Mutating a minibinder against archaeal orotidine 5'-phosphate decarboxylase

Target, orotidine 5'-phosphate decarboxylase: MTELILALDLLDRKQAARVAESCAPFIDAVKVGYPLVLATGLSIVDDLSGLGLPLIADFKVADIPNTNRLISEAVFSAGFDAIIAHGFVGADAARACVEVAHNHGGAAYIVAEMSHPGATEFFHGGVAERLATLAVSCRADGIIAPATRPDRISRLREIVGEKTIYSPGVGAQGGDLDTVARLVDGVIVGRSIYEAEDPAAEAERLSRIRR

Starting binder and first template: NIEEAIAALEELAEELIQELESLEKQQEEDPGNLEIRRAIYFTRKALRKTLAQIKNLEEELAQQ

Computed backbone of the complex, before any changes:
Amino acid sequence: MTELILALDLLDRKQAARVAESCAPFIDAVKVGYPLVLATGLSIVDDLSGLGLPLIADFKVADIPNTNRLISEAVFSAGFDAIIAHGFVGADAARACVEVAHNHGGAAYIVAEMSHPGATEFFHGGVAERLATLAVSCRADGIIAPATRPDRISRLREIVGEKTIYSPGVGAQGGDLDTVARLVDGVIVGRSIYEAEDPAAEAERLSRIRR
Amino acid sequence: NIEEAIAALEELAEELIQELESLEKQQEEDPGNLEIRRAIYFTRKALRKTLAQIKNLEEELAQQ
């Protein structure tokens, strides 16, 4: 029941399209961040839309309300199906992204917690829980949170209920995929797939979590 | 006139739902077919946009 999401952080347009196409049978969505979009432009969406898979814009949008609205309009107008925004900017700015997403029939996910070492400086001490609460109050479709700490994911699940939890940091960053998959609605995998000798084979191997 | 727009969009949404159901049956019969997968994706996307438009118009009507 758990989705597999490919984080396509490659810089070459043709390579990105080939990797995504070869993995497409085994994944549920493609996440595009700044590395690919800065290298190739928003028109990368045109290269990826033929896969028949949802495209998630992971720009961790983090500006004031009016600017977040402008960014979100550009994202959905380019053809993305979902946007990822930071909750740290506060409810009004995060809500701007959610509202634009829903006006386009798309989804918005709020970053509640991150997994890198520096994240502890700001996301601990109850902050991740407050960001998850903010996501609910803004009517976001879900949150982004690392699955490396199962107790924390269980706590966030209590806050967001049936809303989506997507977890990055599996694979190249470690963690037990099968344990993570039981706790979340989707796992995001990047380098361990697209840097693999055979990305399609690795995506197929990981796809066991999809049922 | 808003009511007429809503009714037209509701009819479109119903057509998209029926098309999606037909495509999903075709996919069960031919799971590797890329053109069916693409058609499903774009049909779902069109349905979501149509439903969003209906919701926006219903909110506008409620304000009158």
């Amino acid at each position: 029941m758990t989705e597999l999401i490919l984080a396509l952080d490659l810089l070459d347009r043709k390579q990105a399209a080939r990797v995504a196409e070869s993995c497409a049978p085994f994944i549920d969505a493609v996440k595009v961040g700044y590395p690919l979009v800065l290298a190739t432009g928003l028109s990368i969406v045109d290269d990826l839309s033929g896969l028949g898979l949802p495209l998630i814009a992971d720009f961790k949008v983090a500006d004031i309300p009016n600017t977040n609205r402008l960014i979100s309009e550009a994202v959905f107008s380019a053809g993305f199906d979902a946007i990822i925004a930071h909750g740290f900017v506060g409810a009004d700015a995060a809500r701007a992204c959610v509202e634009v997403a829903h006006n386009h029939g798309g989804a918005a996910y709020i970053v509640a917690e991150m997994s890198h070492p520096g994240a502890t400086e700001f996301f601990h001490g109850g902050v991740a829980e407050r960001l998850a609460t903010l996501a609910v109050s803004c009517r976001a479709d879900g949150i982004i949170a690392p699955a490396t700490r199962p107790d924390r994911i269980s706590r966030l699940r209590e806050i967001v209920g049936e809303k989506t939890i997507y977890s990055p940091g599996v694979g190249a960053q470690g963690g037990d995929l099968d344990t993570v998959a039981r706790l979340v609605d989707g796992v995001i995998v990047g380098r361990s797939i697209y840097e693999a000798e055979d990305p399609a084979a690795e995506a197929e191997r990981l796809s066991r979590i999809r049922r | 006139n808003i009511e007429e727009a809503i009714a037209a969009l509701e009819e479109l949404a119903e057509e998209l739902i029926q098309e999606l159901e037909s495509l999903e049956k075709q996919q069960e019969e031919d799971p590797g077919n890329l053109e069916i997968r693409r058609a499903i994706y774009f049909t779902r996307k069109a349905l979501r946009k149509t439903l969003a438009q209906i919701k926006n118009l219903e909110e506008e009507l409620a304000q009158q």

All structures and binding outcomes here were predicted from modelled interfaces, not measured.

Round 1. R48K changed a helix 2 arginine that rested against target G105. The mutant's predicted binding was about the same, and the template stayed. Lysine reached G105 too, so either long, positive side chain apparently served.

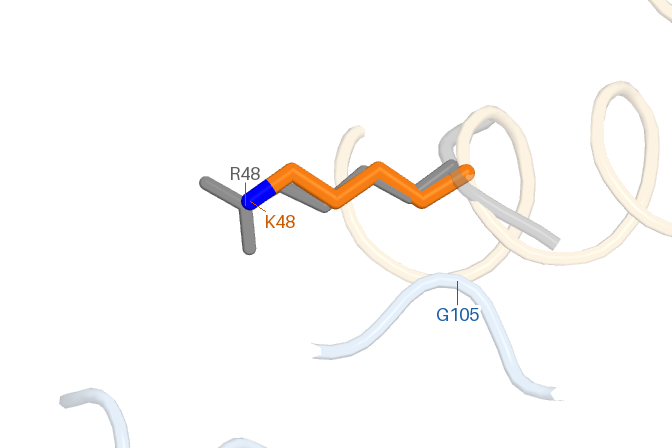
R48K beside target G105, with the old side chain in gray, the new one in orange and the target in blue. Here and below, any dashes link polar atoms that lie close in one sampled model; the text follows the consensus of the predictions, so the two can differ.

Round 2. K45T, also in helix 2, replaced a lysine that formed a salt bridge with target D81 and a hydrogen bond to the target's G79 backbone. The computed verdict was much worse binding. No reliable pose emerged, probably because threonine is uncharged and too short to make those links.

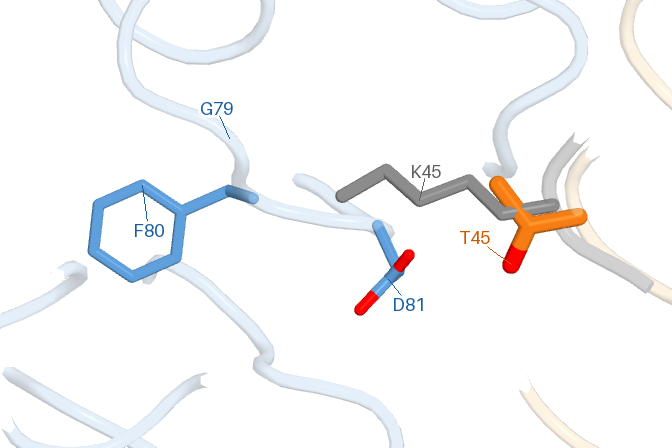
K45T with target G79, F80 and D81.

Round 3. R37I and Y41M came together in helix 2. Binder R37 had hydrogen-bonded to the target's L51 backbone, while Y41 lay against target G52, L53 and D81 and hydrogen-bonded to D81. The pair was predicted to be strongly unfavorable. The binder could not be placed with confidence. Both mutations removed hydrogen-bond donors, so either could have been responsible.

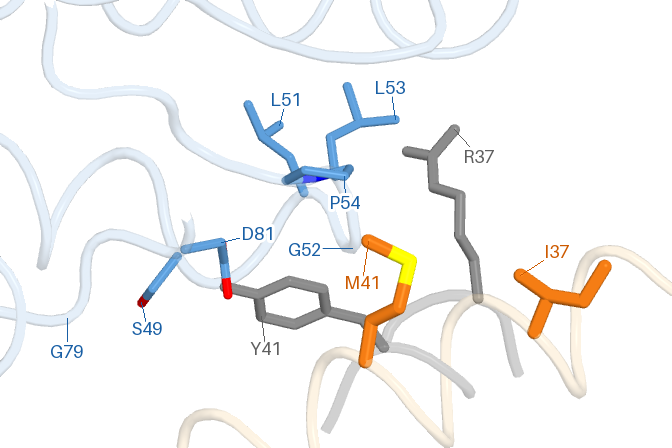
R37I and Y41M with target residues including L51, G52, L53 and D81.

Round 4. N56H altered an asparagine farther along helix 2 that only grazed target N103. In this variant, modelled recognition of the target roughly equalled the template's, and the mutation was not kept. Histidine found no lasting contact, but there had been little to lose.

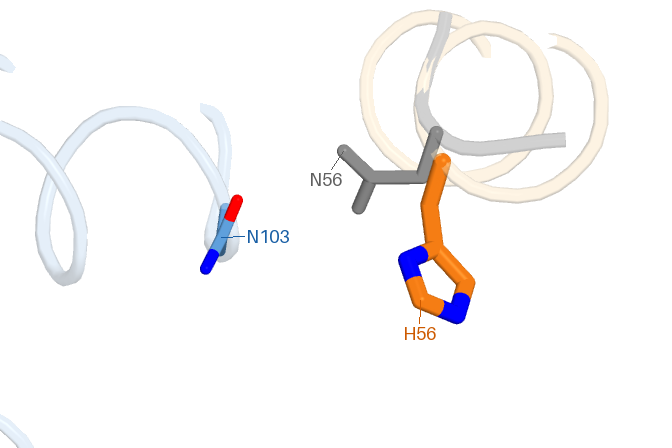
N56H near target N103.

Round 5. F42L and K49L changed helix 2 residues at the interface's edge, where F42 brushed target S49 and K49 brushed target H104 and G105. Computed binding was far weaker. Binder L42 had no consistent partner, while L49 settled against target H104. That contact apparently could not offset losing the aromatic ring, the charge or both.

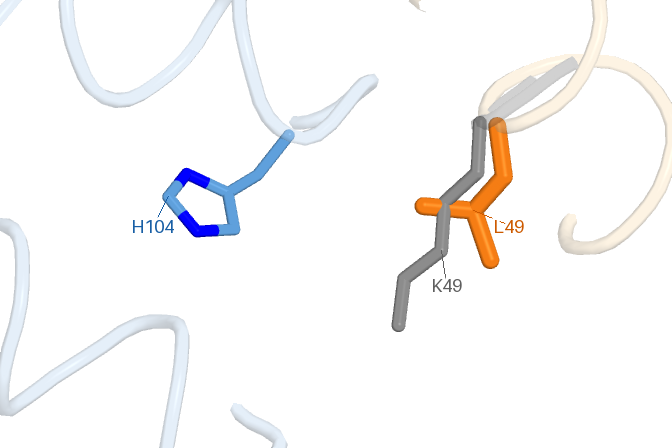
K49L next to target H104.

Round 6. N56I again replaced the asparagine that skimmed target N103. The mutant's predicted binding was enhanced, and it became the template. Isoleucine packed against N103, suggesting that its branched, nonpolar side chain fitted there better than asparagine or histidine. Even a polar target residue can offer surface to pack against.

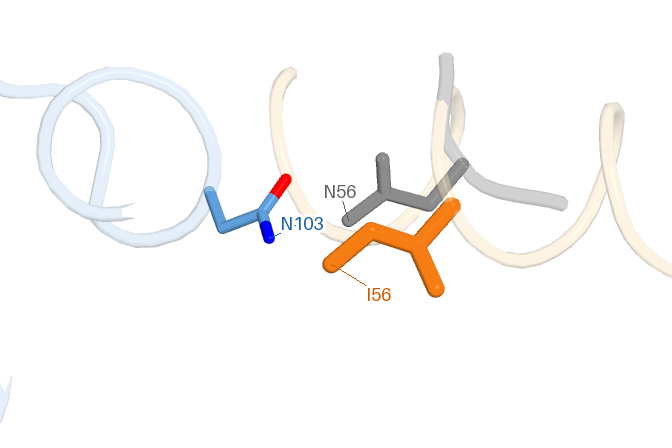
N56I alongside target N103.

Round 7. R38K replaced a helix 2 arginine that leaned on target G50 and hydrogen-bonded to its backbone. The predicted verdict was essentially steady binding, so the template stood. The lysine lay against target G52 and binder Y41 gained contact with target P54, but binder R48 lost a salt bridge to target D81 seen in this template. Gains and losses may have cancelled.

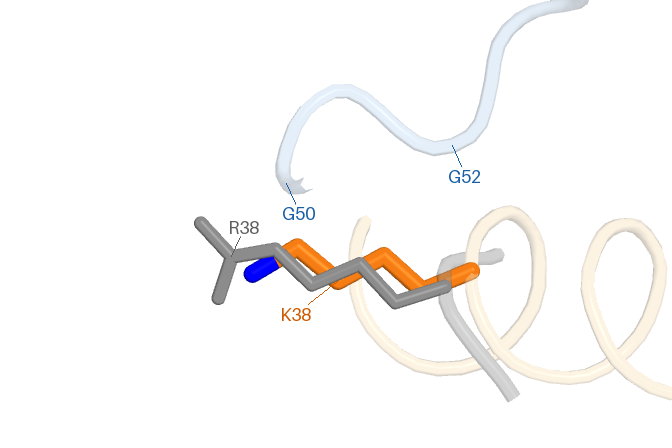
R38K with target G50 and G52.

Round 8. R37A and R38A shortened neighbouring arginines. R37 had touched target A24 and hydrogen-bonded to the target backbone at A24 and L51, while R38 engaged target G50. The combination was modelled as highly unfavorable. It gave no dependable pose, plausibly because a methyl side chain has neither the reach nor the donors to bond to that backbone.

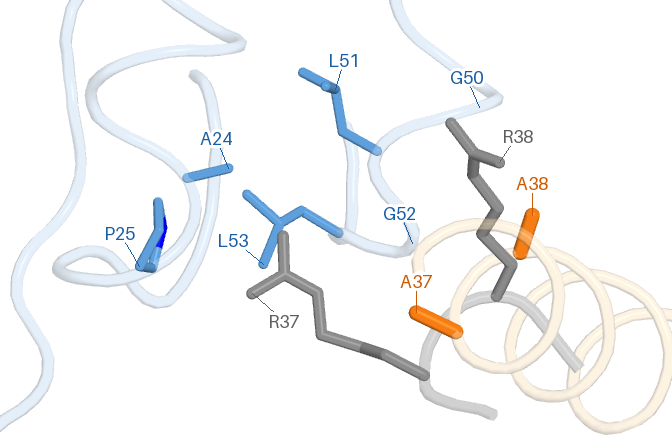
R37A and R38A among target residues including A24, G50 and L51.

Round 9. F42I and K49E replaced a ring that sat against target S49 in this template and a lysine just reaching target H104 and G105. Predicted recognition was much poorer than the template's. Binder I42 lost the contact, and E49 remained marginal. As in round 5, ring and positive charge went together, so their effects could not be separated.

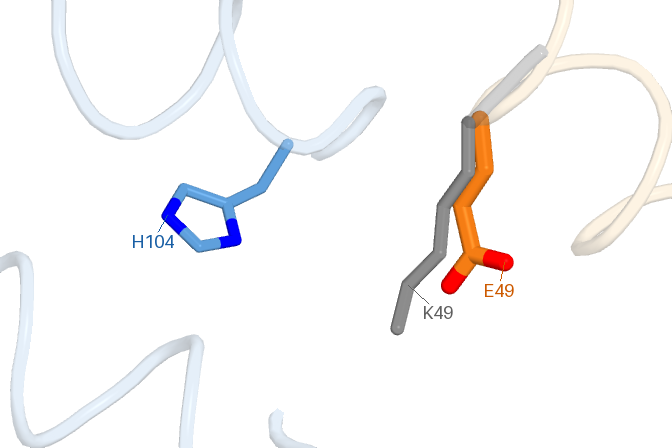
K49E near target H104.

Round 10. L34N changed a leucine with no regular target contact, and R38K again replaced the arginine bonded to target G50. Computed binding was tighter, and both mutations joined N56I in the template. Binder K38 packed against target L51 and G52, Y41 picked up target P54, and R37 lost its hydrogen bond to target A24. Since R38K alone had been neutral, L34N seemed to matter, at least alongside it. Binder N34 had no stable target partner, however, so the contacts did not explain how.

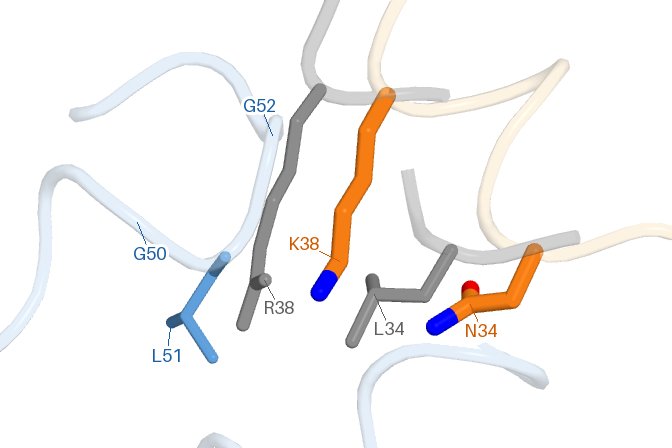
L34N and R38K with target G50, L51 and G52.

Round 11. R37Y replaced the arginine that now hydrogen-bonded to the target backbone at L51 and G52. The mutant's predicted binding was sharply diminished. No trustworthy pose was found. A stiff ring tipped with a hydroxyl probably could not reproduce the way arginine presents its donors to backbone carbonyls.

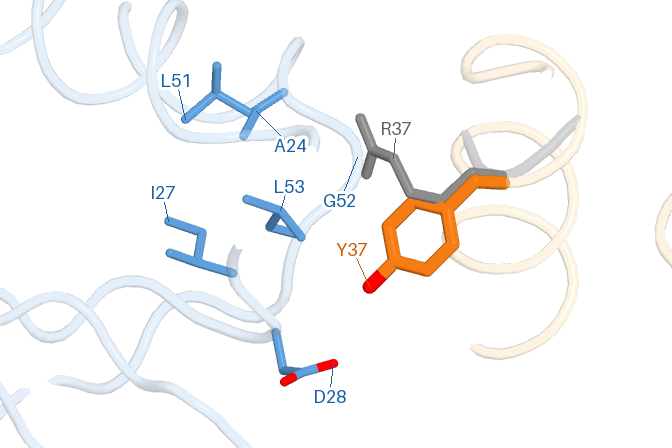
The R37Y variant laid onto the earlier design's pose, with target residues including A24, L51 and G52.

Round 12. K38V and K49N exchanged the lysine lying on target L51 and G52 and the one grazing target H104 and G105. The modelled verdict was worse binding. Binder V38 kept target G52 but lost L51, and N49 stayed peripheral. Shorter reach at position 38 or the loss of either charge could have accounted for it.

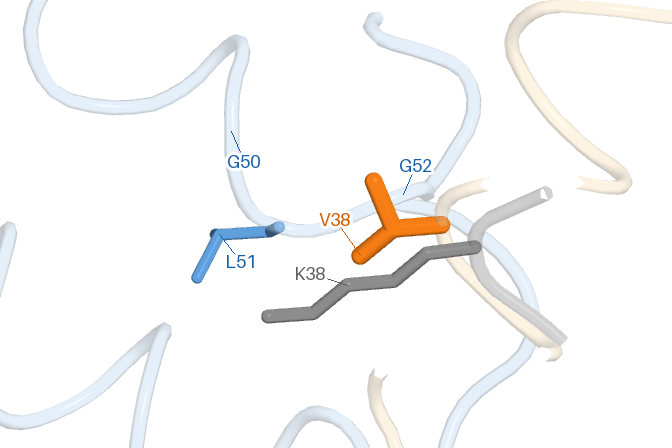
K38V beside target G50, L51 and G52.

Round 13. Y41N replaced the tyrosine that covered target G52, L53, P54 and D81 and hydrogen-bonded to D81. The mutation was predicted to be very unfavorable. Asparagine touched only target G52, hydrogen-bonding to its backbone. That bond seemed a poor exchange for the ring's broad packing and the link to D81.

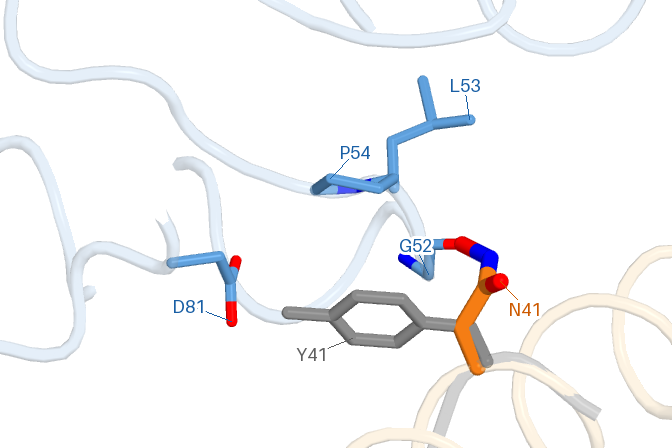
Y41N with target G52, L53, P54 and D81.

Round 14. R37Y and K45E changed the arginine bonded to target L51 and G52 and the lysine bonded to target G79 and D81. In this variant, computed recognition fell far below the template's. The pose was uncertain. R37Y had already been damaging alone, and a glutamate near target D81 might have added repulsion.

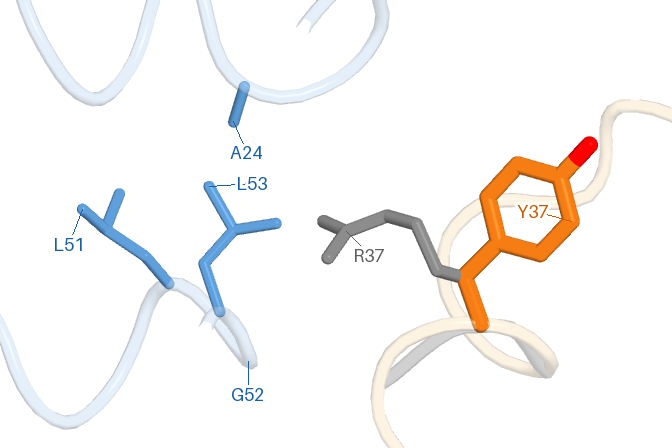
R37Y, with the variant overlaid on the earlier design's pose, near target A24, L51, G52 and L53.

Round 15. R48Q and I56D altered the residues resting on target G105 and N103, respectively. Computed binding was much weaker. No convincing pose remained to show why. The pair made the binder more negative and removed the helpful isoleucine, but neither mutation was tested alone.

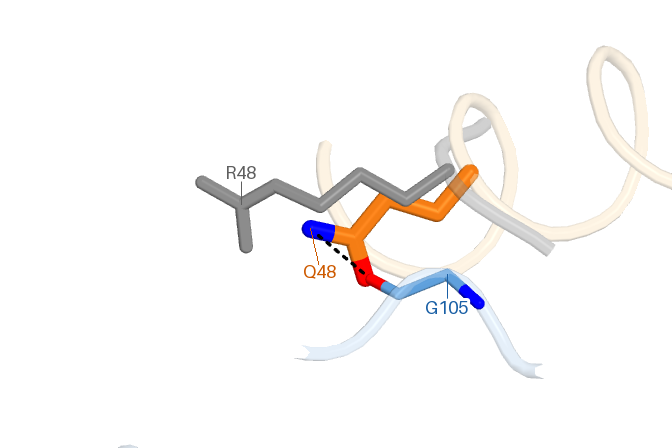
R48Q next to target G105.

Round 16. Y41H put a different ring in place of the tyrosine spanning target G52, L53, P54 and D81. The mutant's predicted binding was greatly reduced. Histidine still met target P54 and D81, but lost G52, L53 and the hydrogen bond. With round 13, this suggested that the site needed tyrosine's size, its hydroxyl or both.

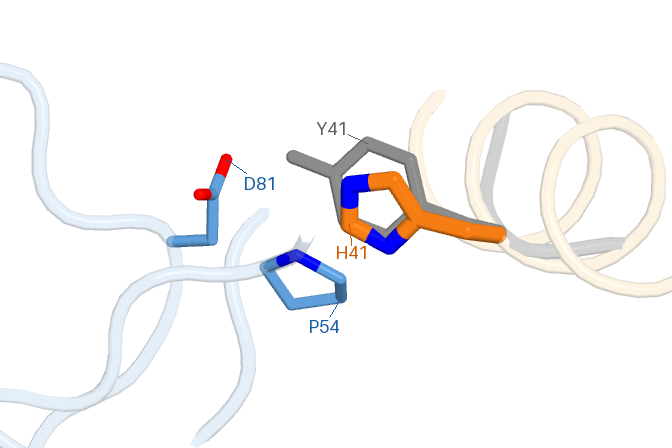
Y41H with target P54 and D81, the old binder laid onto the new pose.

Round 17. K38L replaced the lysine lying along target L51 and G52. The predicted verdict was far worse binding. Leucine contacted target G50 and G52 instead. Like valine, it lacked a positive charge, so the position appeared to prefer a long, basic side chain to a branched, nonpolar one.

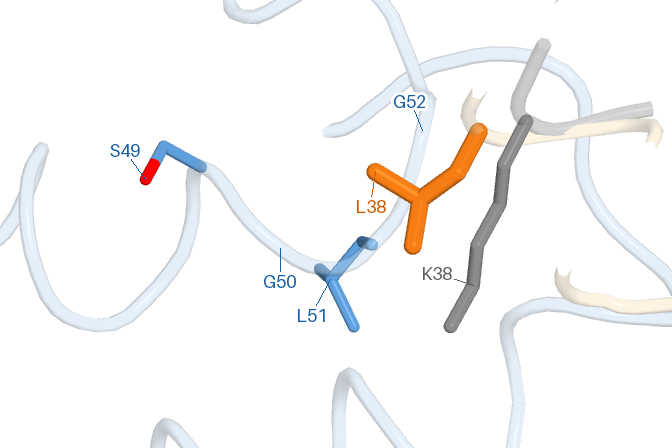
K38L with target S49, G50, L51 and G52.

The best design was the round 10 template, carrying L34N, R38K and N56I. It was predicted to bind far better than the starting binder, with a confidently modelled interface.

Final binder: NIEEAIAALEELAEELIQELESLEKQQEEDPGNNEIRKAIYFTRKALRKTLAQIKILEEELAQQ

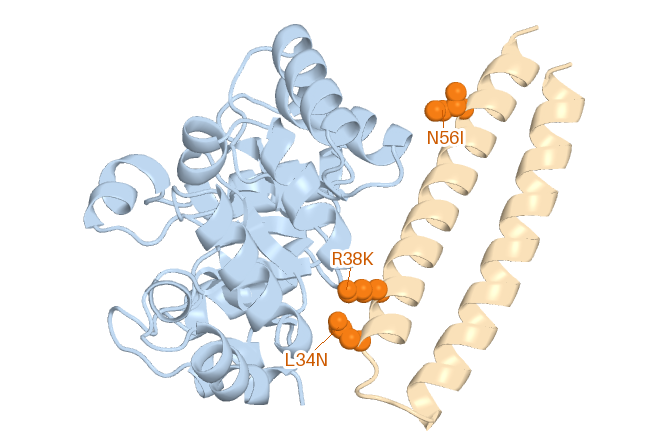
The final complex, with the target in pale blue, the binder in pale orange and the side chains changed by L34N, R38K and N56I as orange spheres.

The predictions favored a binder whose helix 2 engaged the target's loop backbone and D81. The clearest requirements were an arginine at binder position 37 to hydrogen-bond to target L51 and G52, a tyrosine at 41 to cover target G52 through P54 and bond to D81, and a lysine at 45 to join target G79 and D81. Around these, the models favored a long, positive side chain at 38, arginine or lysine at 48 against target G105, and isoleucine at 56 against target N103. Asparagine at 34 helped in the company of lysine at 38, for unclear reasons.

The predictions argued against shrinking binder Y41 or trading the basic residues at 37, 38 and 45 for uncharged ones. Binder F42, which ended up against target G52, and K49 were also best left alone, and every variant that added an acidic residue fared badly, though those lessons rested only on paired mutations.